# Nanobody variants against a DUF3788 family protein

The starting design was a 115-residue nanobody (VHH) that set its CDR3 against the strands of its target, a DUF3788 family protein from Bacteroidota, while CDR1 and CDR2 met neighbouring loops. All structures and outcomes here were computed, and nothing was measured experimentally.

Target sequence: MEEKILLRDPDVEPTDKVIEDSLGKDAYEIYKTLIEVITGKYKLAYEWRFYKDGNAWLCKVTNKKKTVFWLSLWEIFIKTGFYFTEKTKGGINNLPIDIEIKEKFSSSVSIGKLFALSLDIKKTEDLKDFEEIMRYKLLKS

Starting nanobody: QLQLVESGGGLVQAGGSMRLSCAASRNIITYGMGWHRQAPGKQRELVAKIFEDSTDYADSVKGRFTISRDNTKNTVYLQMNSLKVEDTAVYYCAAVHPPMFVMYWGQGTQVTVSS

Backbone model:
Amino acid sequence: MEEKILLRDPDVEPTDKVIEDSLGKDAYEIYKTLIEVITGKYKLAYEWRFYKDGNAWLCKVTNKKKTVFWLSLWEIFIKTGFYFTEKTKGGINNLPIDIEIKEKFSSSVSIGKLFALSLDIKKTEDLKDFEEIMRYKLLKS
Amino acid sequence: QLQLVESGGGLVQAGGSMRLSCAASRNIITYGMGWHRQAPGKQRELVAKIFEDSTDYADSVKGRFTISRDNTKNTVYLQMNSLKVEDTAVYYCAAVHPPMFVMYWGQGTQVTVSS
């Protein structure tokens, strides 16, 4: 079954109401929790933009103009994605996160000199591993 | 979605040259692009990749193959020189949209190098 990305209309900005209508109540609560953690606890900025070459609104999360991760909304999950370098990718193996995430990352495709780590958030418990990865990214940036 | 179509494959003698093309259905300026290949009975392997000004190659093709792209034509190229029988494989174009974390593949084009 193929996943479908949400927020594909460039004329409909992803306000909280639009996002709630797209995700449904349970997934929206997870989204709000994620946003509150990154903006409150970590003081990160985020910006939704429409990417024509991907035909969807995507959210870039930054720390002082440096990209920390990307966030996008899908029918059955919230996708988060991080890029690591050759020097920083090894530290992922030492994080207290699900082994399946480590295994998927070790076989991930690279782009340029960067290695992609994608984490799909389906339930509140998934935010624990997300925060560990994000904290590691912030420490190494 | 993004569609990738490879062309330029075929039969070539060892020592010869061949250029593969990969046409994309939309603008790829922000994408990471690459070529992979799969020989019969072997696993698919990366051959070359390009992102912005950065290129990288598998050791087995360094100095013989060159990846390039023309963003105005939404096309990626693989120039293959000094071809060897072991370069025989199906060659696949691949694309990654970095903010979306999604990978796209073409159907492949056969390259056969005869001795």

Numbering is sequential along each chain and follows no antibody scheme. In the binder's CDR3, P98 through M103 lay over a largely hydrophobic target surface that included Y51, L58, W70, W74 and Y83. Binder residues T30, Y31 and H97 hydrogen-bonded to D53 in one target loop, while binder K49 and F51 met another, around S110 and I111.

Each mutant was made from, and compared with, the current lead, meaning the best design up to that point.

## 1. F101→Y

The CDR3 mutation F101→Y ranked far worse than the starting design. The phenylalanine had rested among target strand residues W70, G81, F82, Y83, A116 and S118, whereas the mutant could not be placed reliably on the target. Tyrosine adds only a hydroxyl, so the site may lack either the room or a hydrogen-bond partner for a polar group at the ring's tip.

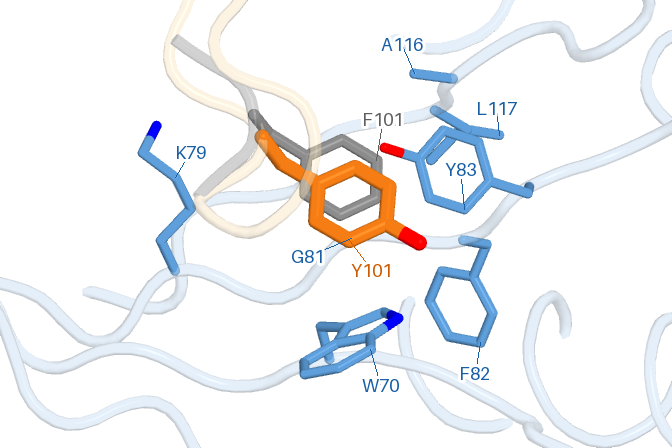
F101→Y, with the old side chain in gray, the new one in orange, and target residues including W70, F82 and Y83 in blue. Each close-up shows one of several predicted models, with close polar atoms joined by dashes; the text follows the consensus of the predictions, so the two can differ.

## 2. F101→M

F101→M scored below the starting design. No dependable bound structure emerged to show which of the ring's contacts survived. Methionine is hydrophobic but flexible, and it probably made a poor substitute for a broad, rigid ring beside target W70 and Y83.

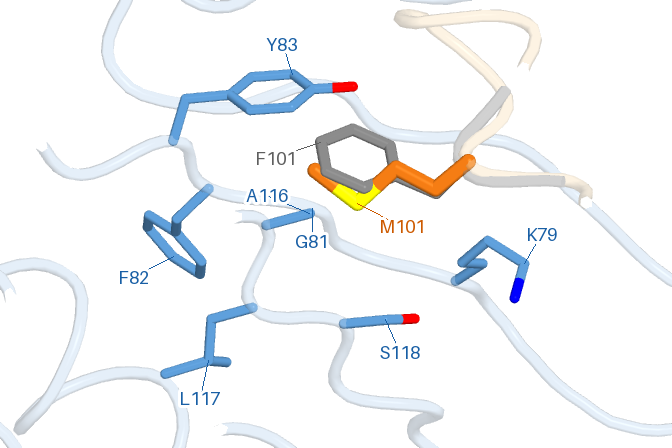
F101→M beside target residues including G81, F82, Y83 and A116.

## 3. Y31→F

In CDR1, Y31→F was predicted to be deleterious. The tyrosine had leaned against target D53 and hydrogen-bonded to its backbone. Phenylalanine keeps the ring without the hydroxyl, so a lost hydrogen bond is a plausible cause, although the mutant's placement was too uncertain to confirm it.

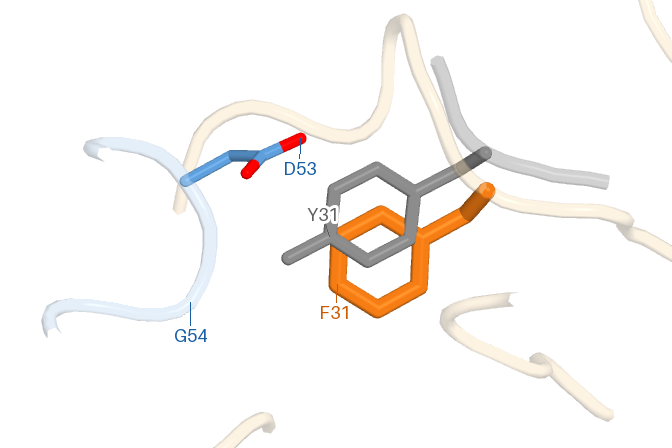
Y31→F next to target D53 and G54.

## 4. S54→Y

The CDR2 mutant S54→Y outperformed the starting design in silico and became the current lead. Serine had only grazed target K113, while tyrosine lay against both G112 and K113. A flat ring can cover the exposed backbone of a glycine and the aliphatic stem of a lysine, which likely explains the gain. Elsewhere, binder R26 lost its packing against target D53.

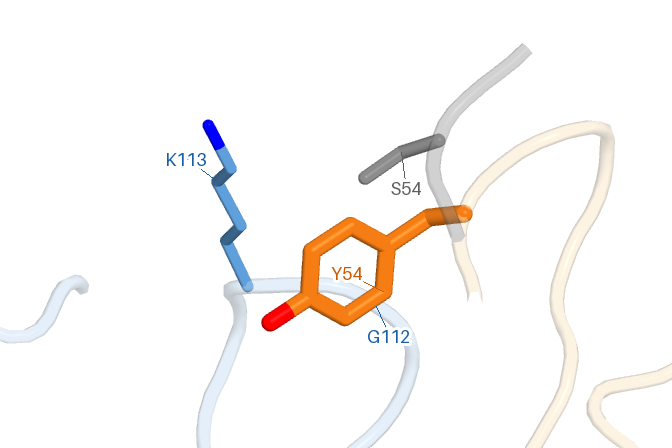
S54→Y alongside target G112 and K113.

## 5. K49→H

K49→H, also in CDR2, scored far below the current lead, which now carried Y54. Lysine had formed hydrogen bonds to target S110 and the backbone of G112, and the mutant had no well-defined binding mode. Histidine is shorter and mostly uncharged, so it probably could not reach the same acceptors.

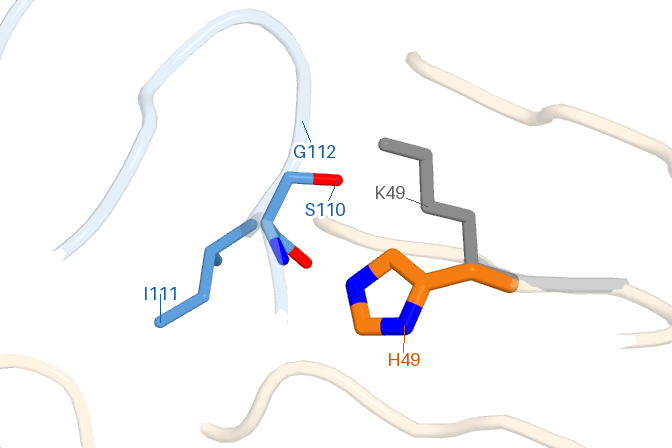
K49→H laid onto the earlier design's pose, with target S110, I111 and G112.

## 6. T30→D

T30→D in CDR1 was predicted to weaken binding sharply. Threonine had hydrogen-bonded to target D53, but the mutant complex could not be modelled with any certainty. A charged aspartate side chain cannot donate a hydrogen bond, and it would presumably also repel the target's carboxylate.

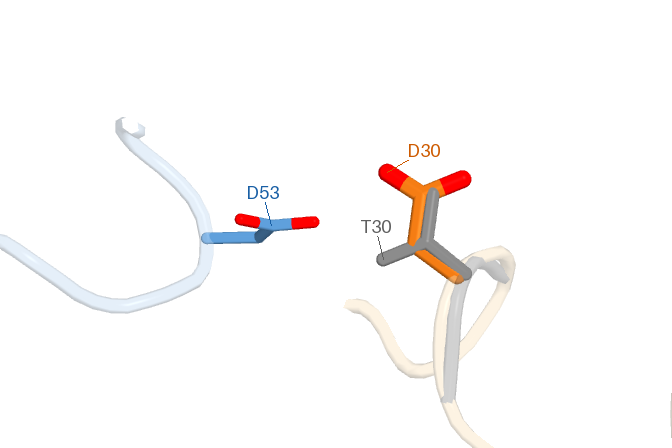
T30→D superimposed on the earlier design's pose, near target D53.

## 7. V102→Y

With V102→Y in CDR3, the design ranked far worse than the current lead. Valine and tyrosine both made contact with target W74, so the contacts did not explain the drop. One possibility is that the larger, more polar ring was hard to accommodate where a compact branched side chain had fitted.

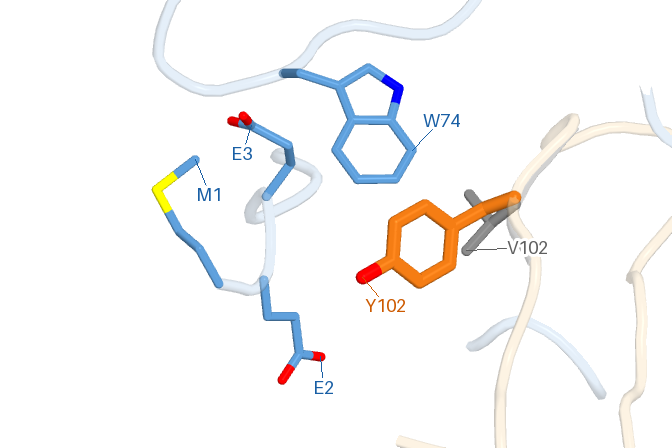
V102→Y with target W74 and the N-terminal M1, E2 and E3.

## 8. Y54→F

Y54→F was predicted to be neutral, and the current lead kept its tyrosine. Phenylalanine covered target G112 and K113 just as tyrosine had, and binder R26 picked up a hydrogen bond to the backbone of target D53. Together with the serine comparison, this suggested that the ring mattered at this CDR2 position and the hydroxyl was dispensable.

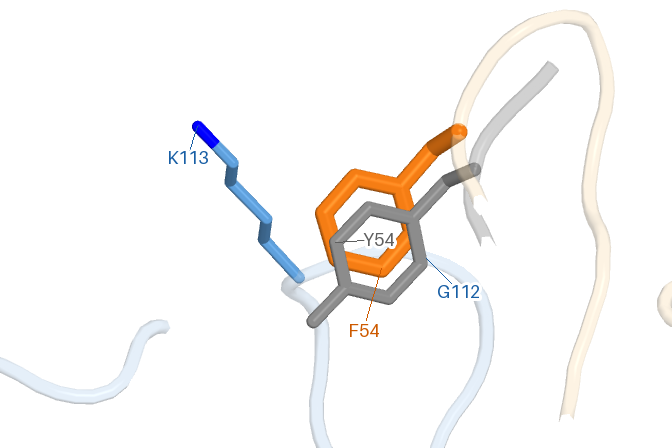
Y54→F beside target G112 and K113.

## 9. P99→W

The CDR3 mutant P99→W underperformed the current lead in silico. Proline had nestled against target Y51, L58 and W70, and tryptophan kept the aromatic partners but lost L58. Binder Y31 also lost its hydrogen bond and packing with target D53, and binder P98 its packing with target Y83. Although binder W105 gained a contact with target V109, the bulky indole seems to have unsettled the surrounding interface.

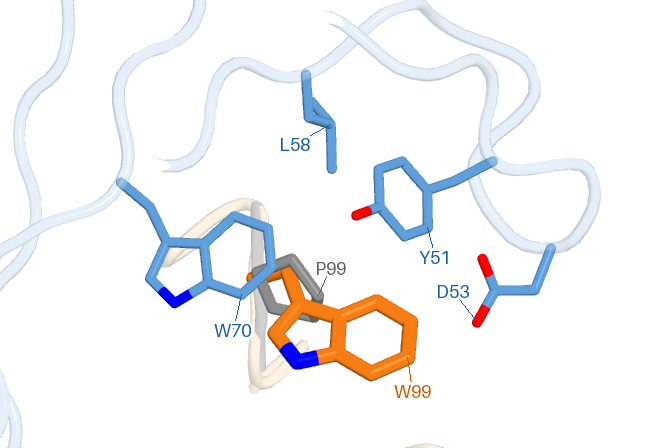
P99→W among target Y51, D53, L58 and W70.

## 10. H97→N

H97→N in CDR3 was predicted to be strongly deleterious. Histidine had hydrogen-bonded to target D53, and the mutant gave no trustworthy bound arrangement. Asparagine can also donate hydrogen bonds, so the reach or shape of the imidazole ring probably mattered beyond polarity alone.

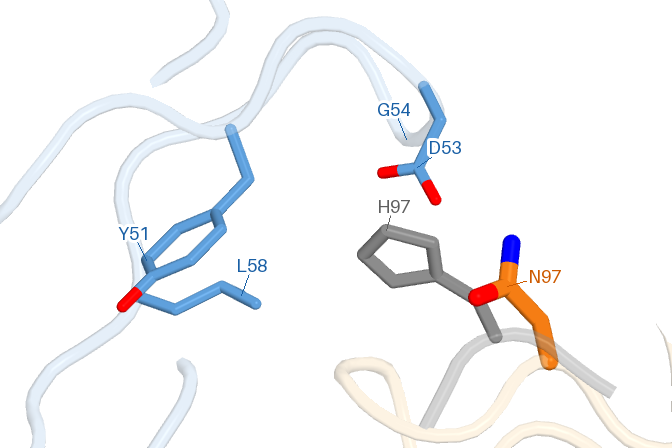
H97→N near target Y51, D53, G54 and L58.

## 11. P98→L

At the next CDR3 position, P98→L scored far below the current lead. Proline had touched target Y83 and I111, with its backbone hydrogen-bonded to Y83. How the leucine mutant sat remained unresolved. Proline restricts the backbone, and it may have held the loop in a shape that a larger, more flexible residue could not preserve.

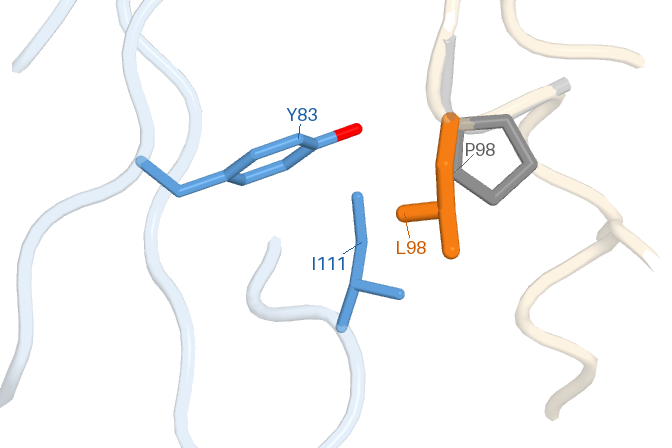
P98→L with target Y83 and I111.

## 12. P99→N

P99→N ranked about level with the current lead and was not carried forward. Asparagine stayed against target W70 but gave up Y51 and L58. Packing also disappeared between binder Y31 and target D53, and between binder P98 and target Y83. The contacts did not explain why these losses cost so little, but proline was evidently replaceable here.

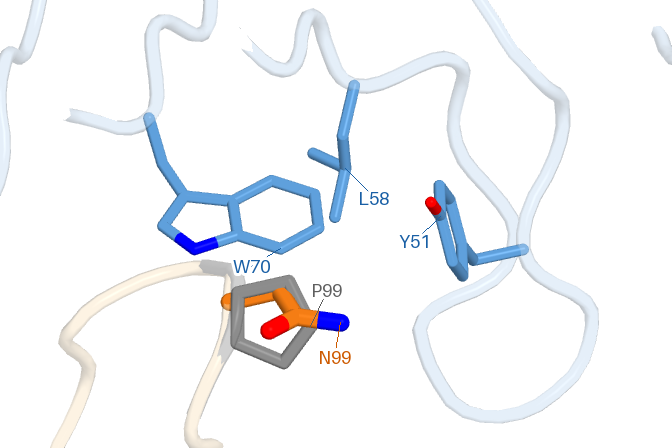
P99→N beside target Y51, L58 and W70.

## 13. F101→K

F101→K was predicted to weaken binding greatly. The mutant had no reliable placement, whereas phenylalanine had fitted closely against the target strands around W70, F82 and Y83. Lysine would bring a charge into that largely nonpolar site. Along with the tyrosine and methionine results, this pointed to a preference for an aromatic ring with no polar group.

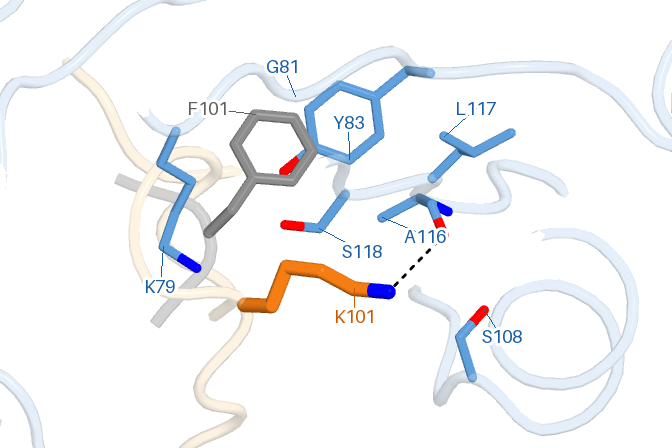
F101→K among target residues including K79, Y83, A116 and S118.

## 14. P99→K

P99→K ranked far better than the current lead and was carried forward alongside Y54. Lysine met the same target residues as proline, Y51, L58 and W70, while binder P98 lost packing against target Y83 and I111. The contacts alone therefore did not account for so large a gain.

Lysine's slender hydrocarbon stem may have preserved the nonpolar contact, including the one to L58 that tryptophan and asparagine both lost. Its charged tip could also have favored the target's aromatic rings or nearby acidic D53, though this remained an inference.

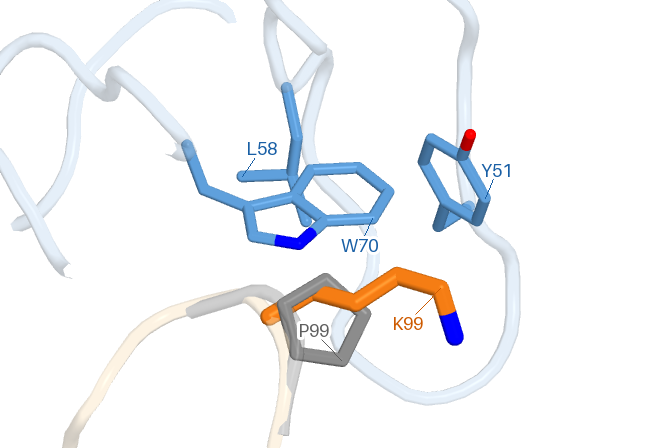
P99→K beside target Y51, L58 and W70.

## 15. V96→F

V96→F in CDR3 was predicted to be beneficial, and it joined Y54 and K99 in the current lead. Valine had reached only target I111, whereas phenylalanine also reached Y83, V109 and A116. The ring appeared to fill spare hydrophobic space between the target's strands and loop, outweighing a lost contact between binder F51 and target G112.

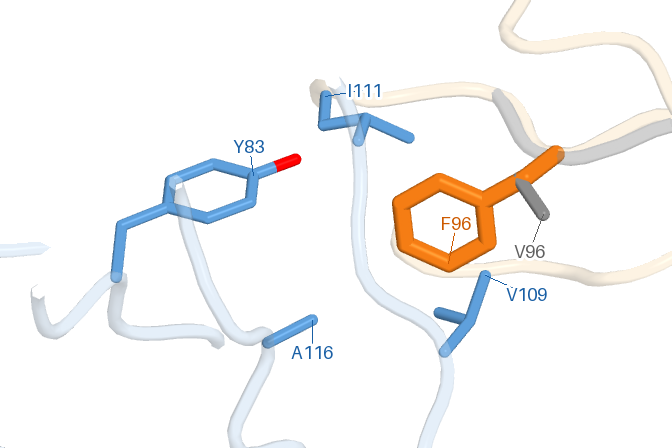
V96→F among target Y83, V109, I111 and A116.

## 16. R26→S

The CDR1 mutant R26→S scored on a par with the current lead, which retained arginine. In that lead, R26 hydrogen-bonded to the backbone of target D53 but also sat near the positive charge of target R8. Serine made no persistent contact with the target. Losing the bond and relieving the repulsion may have cancelled out, or neither may have counted for much.

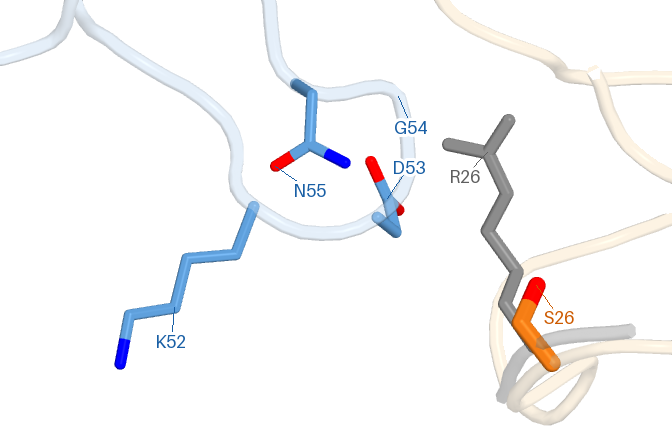
R26→S near target K52, D53, G54 and N55.

## The final design

The best design combined S54→Y/V96→F/P99→K. It ranked far better than the starting design, and its interface was predicted with confidence.

Final nanobody: QLQLVESGGGLVQAGGSMRLSCAASRNIITYGMGWHRQAPGKQRELVAKIFEDYTDYADSVKGRFTISRDNTKNTVYLQMNSLKVEDTAVYYCAAFHPKMFVMYWGQGTQVTVSS

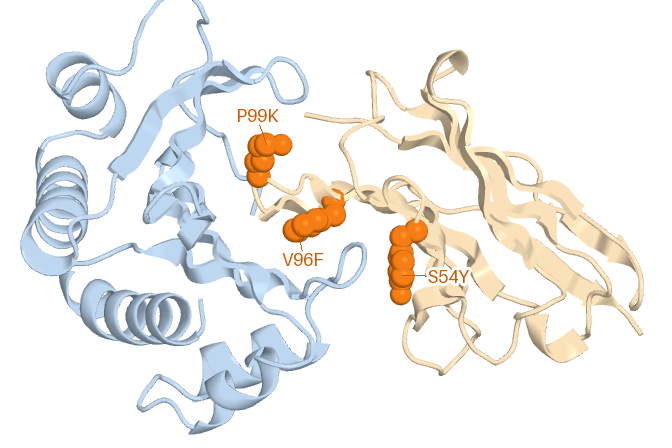
The whole final complex, with the target in pale blue, the binder in pale orange, and the side chains of S54→Y/V96→F/P99→K as orange spheres.

## What this target wants from a binder

The predictions favored a CDR3 that fitted closely over the target's hydrophobic strands. Binder position 101 did best with phenylalanine against target W70, F82 and Y83, and position 96 with phenylalanine spanning target Y83 and I111. Proline was preferred at binder position 98, a compact valine at 102, and a long, positively charged lysine at 99, beside target Y51, L58 and W70. Binder F51, M100 and M103 supplied further nonpolar contact but were never varied.

At the target's loops, the predictions favored keeping specific hydrogen bonds: binder T30, Y31 and H97 to target D53, and binder K49 to target S110. An aromatic ring at binder position 54, either tyrosine or phenylalanine, suited target G112 and K113. Binder position 26 tolerated arginine or serine.

The predictions argued against placing an acidic side chain beside target D53, removing the hydroxyl of binder Y31, or shortening binder K49 or H97. They also disfavored a polar or non-aromatic side chain at binder position 101, leucine at 98, and bulky rings at 99 or 102. Added aromatic bulk helped only where the new ring itself reached additional target residues.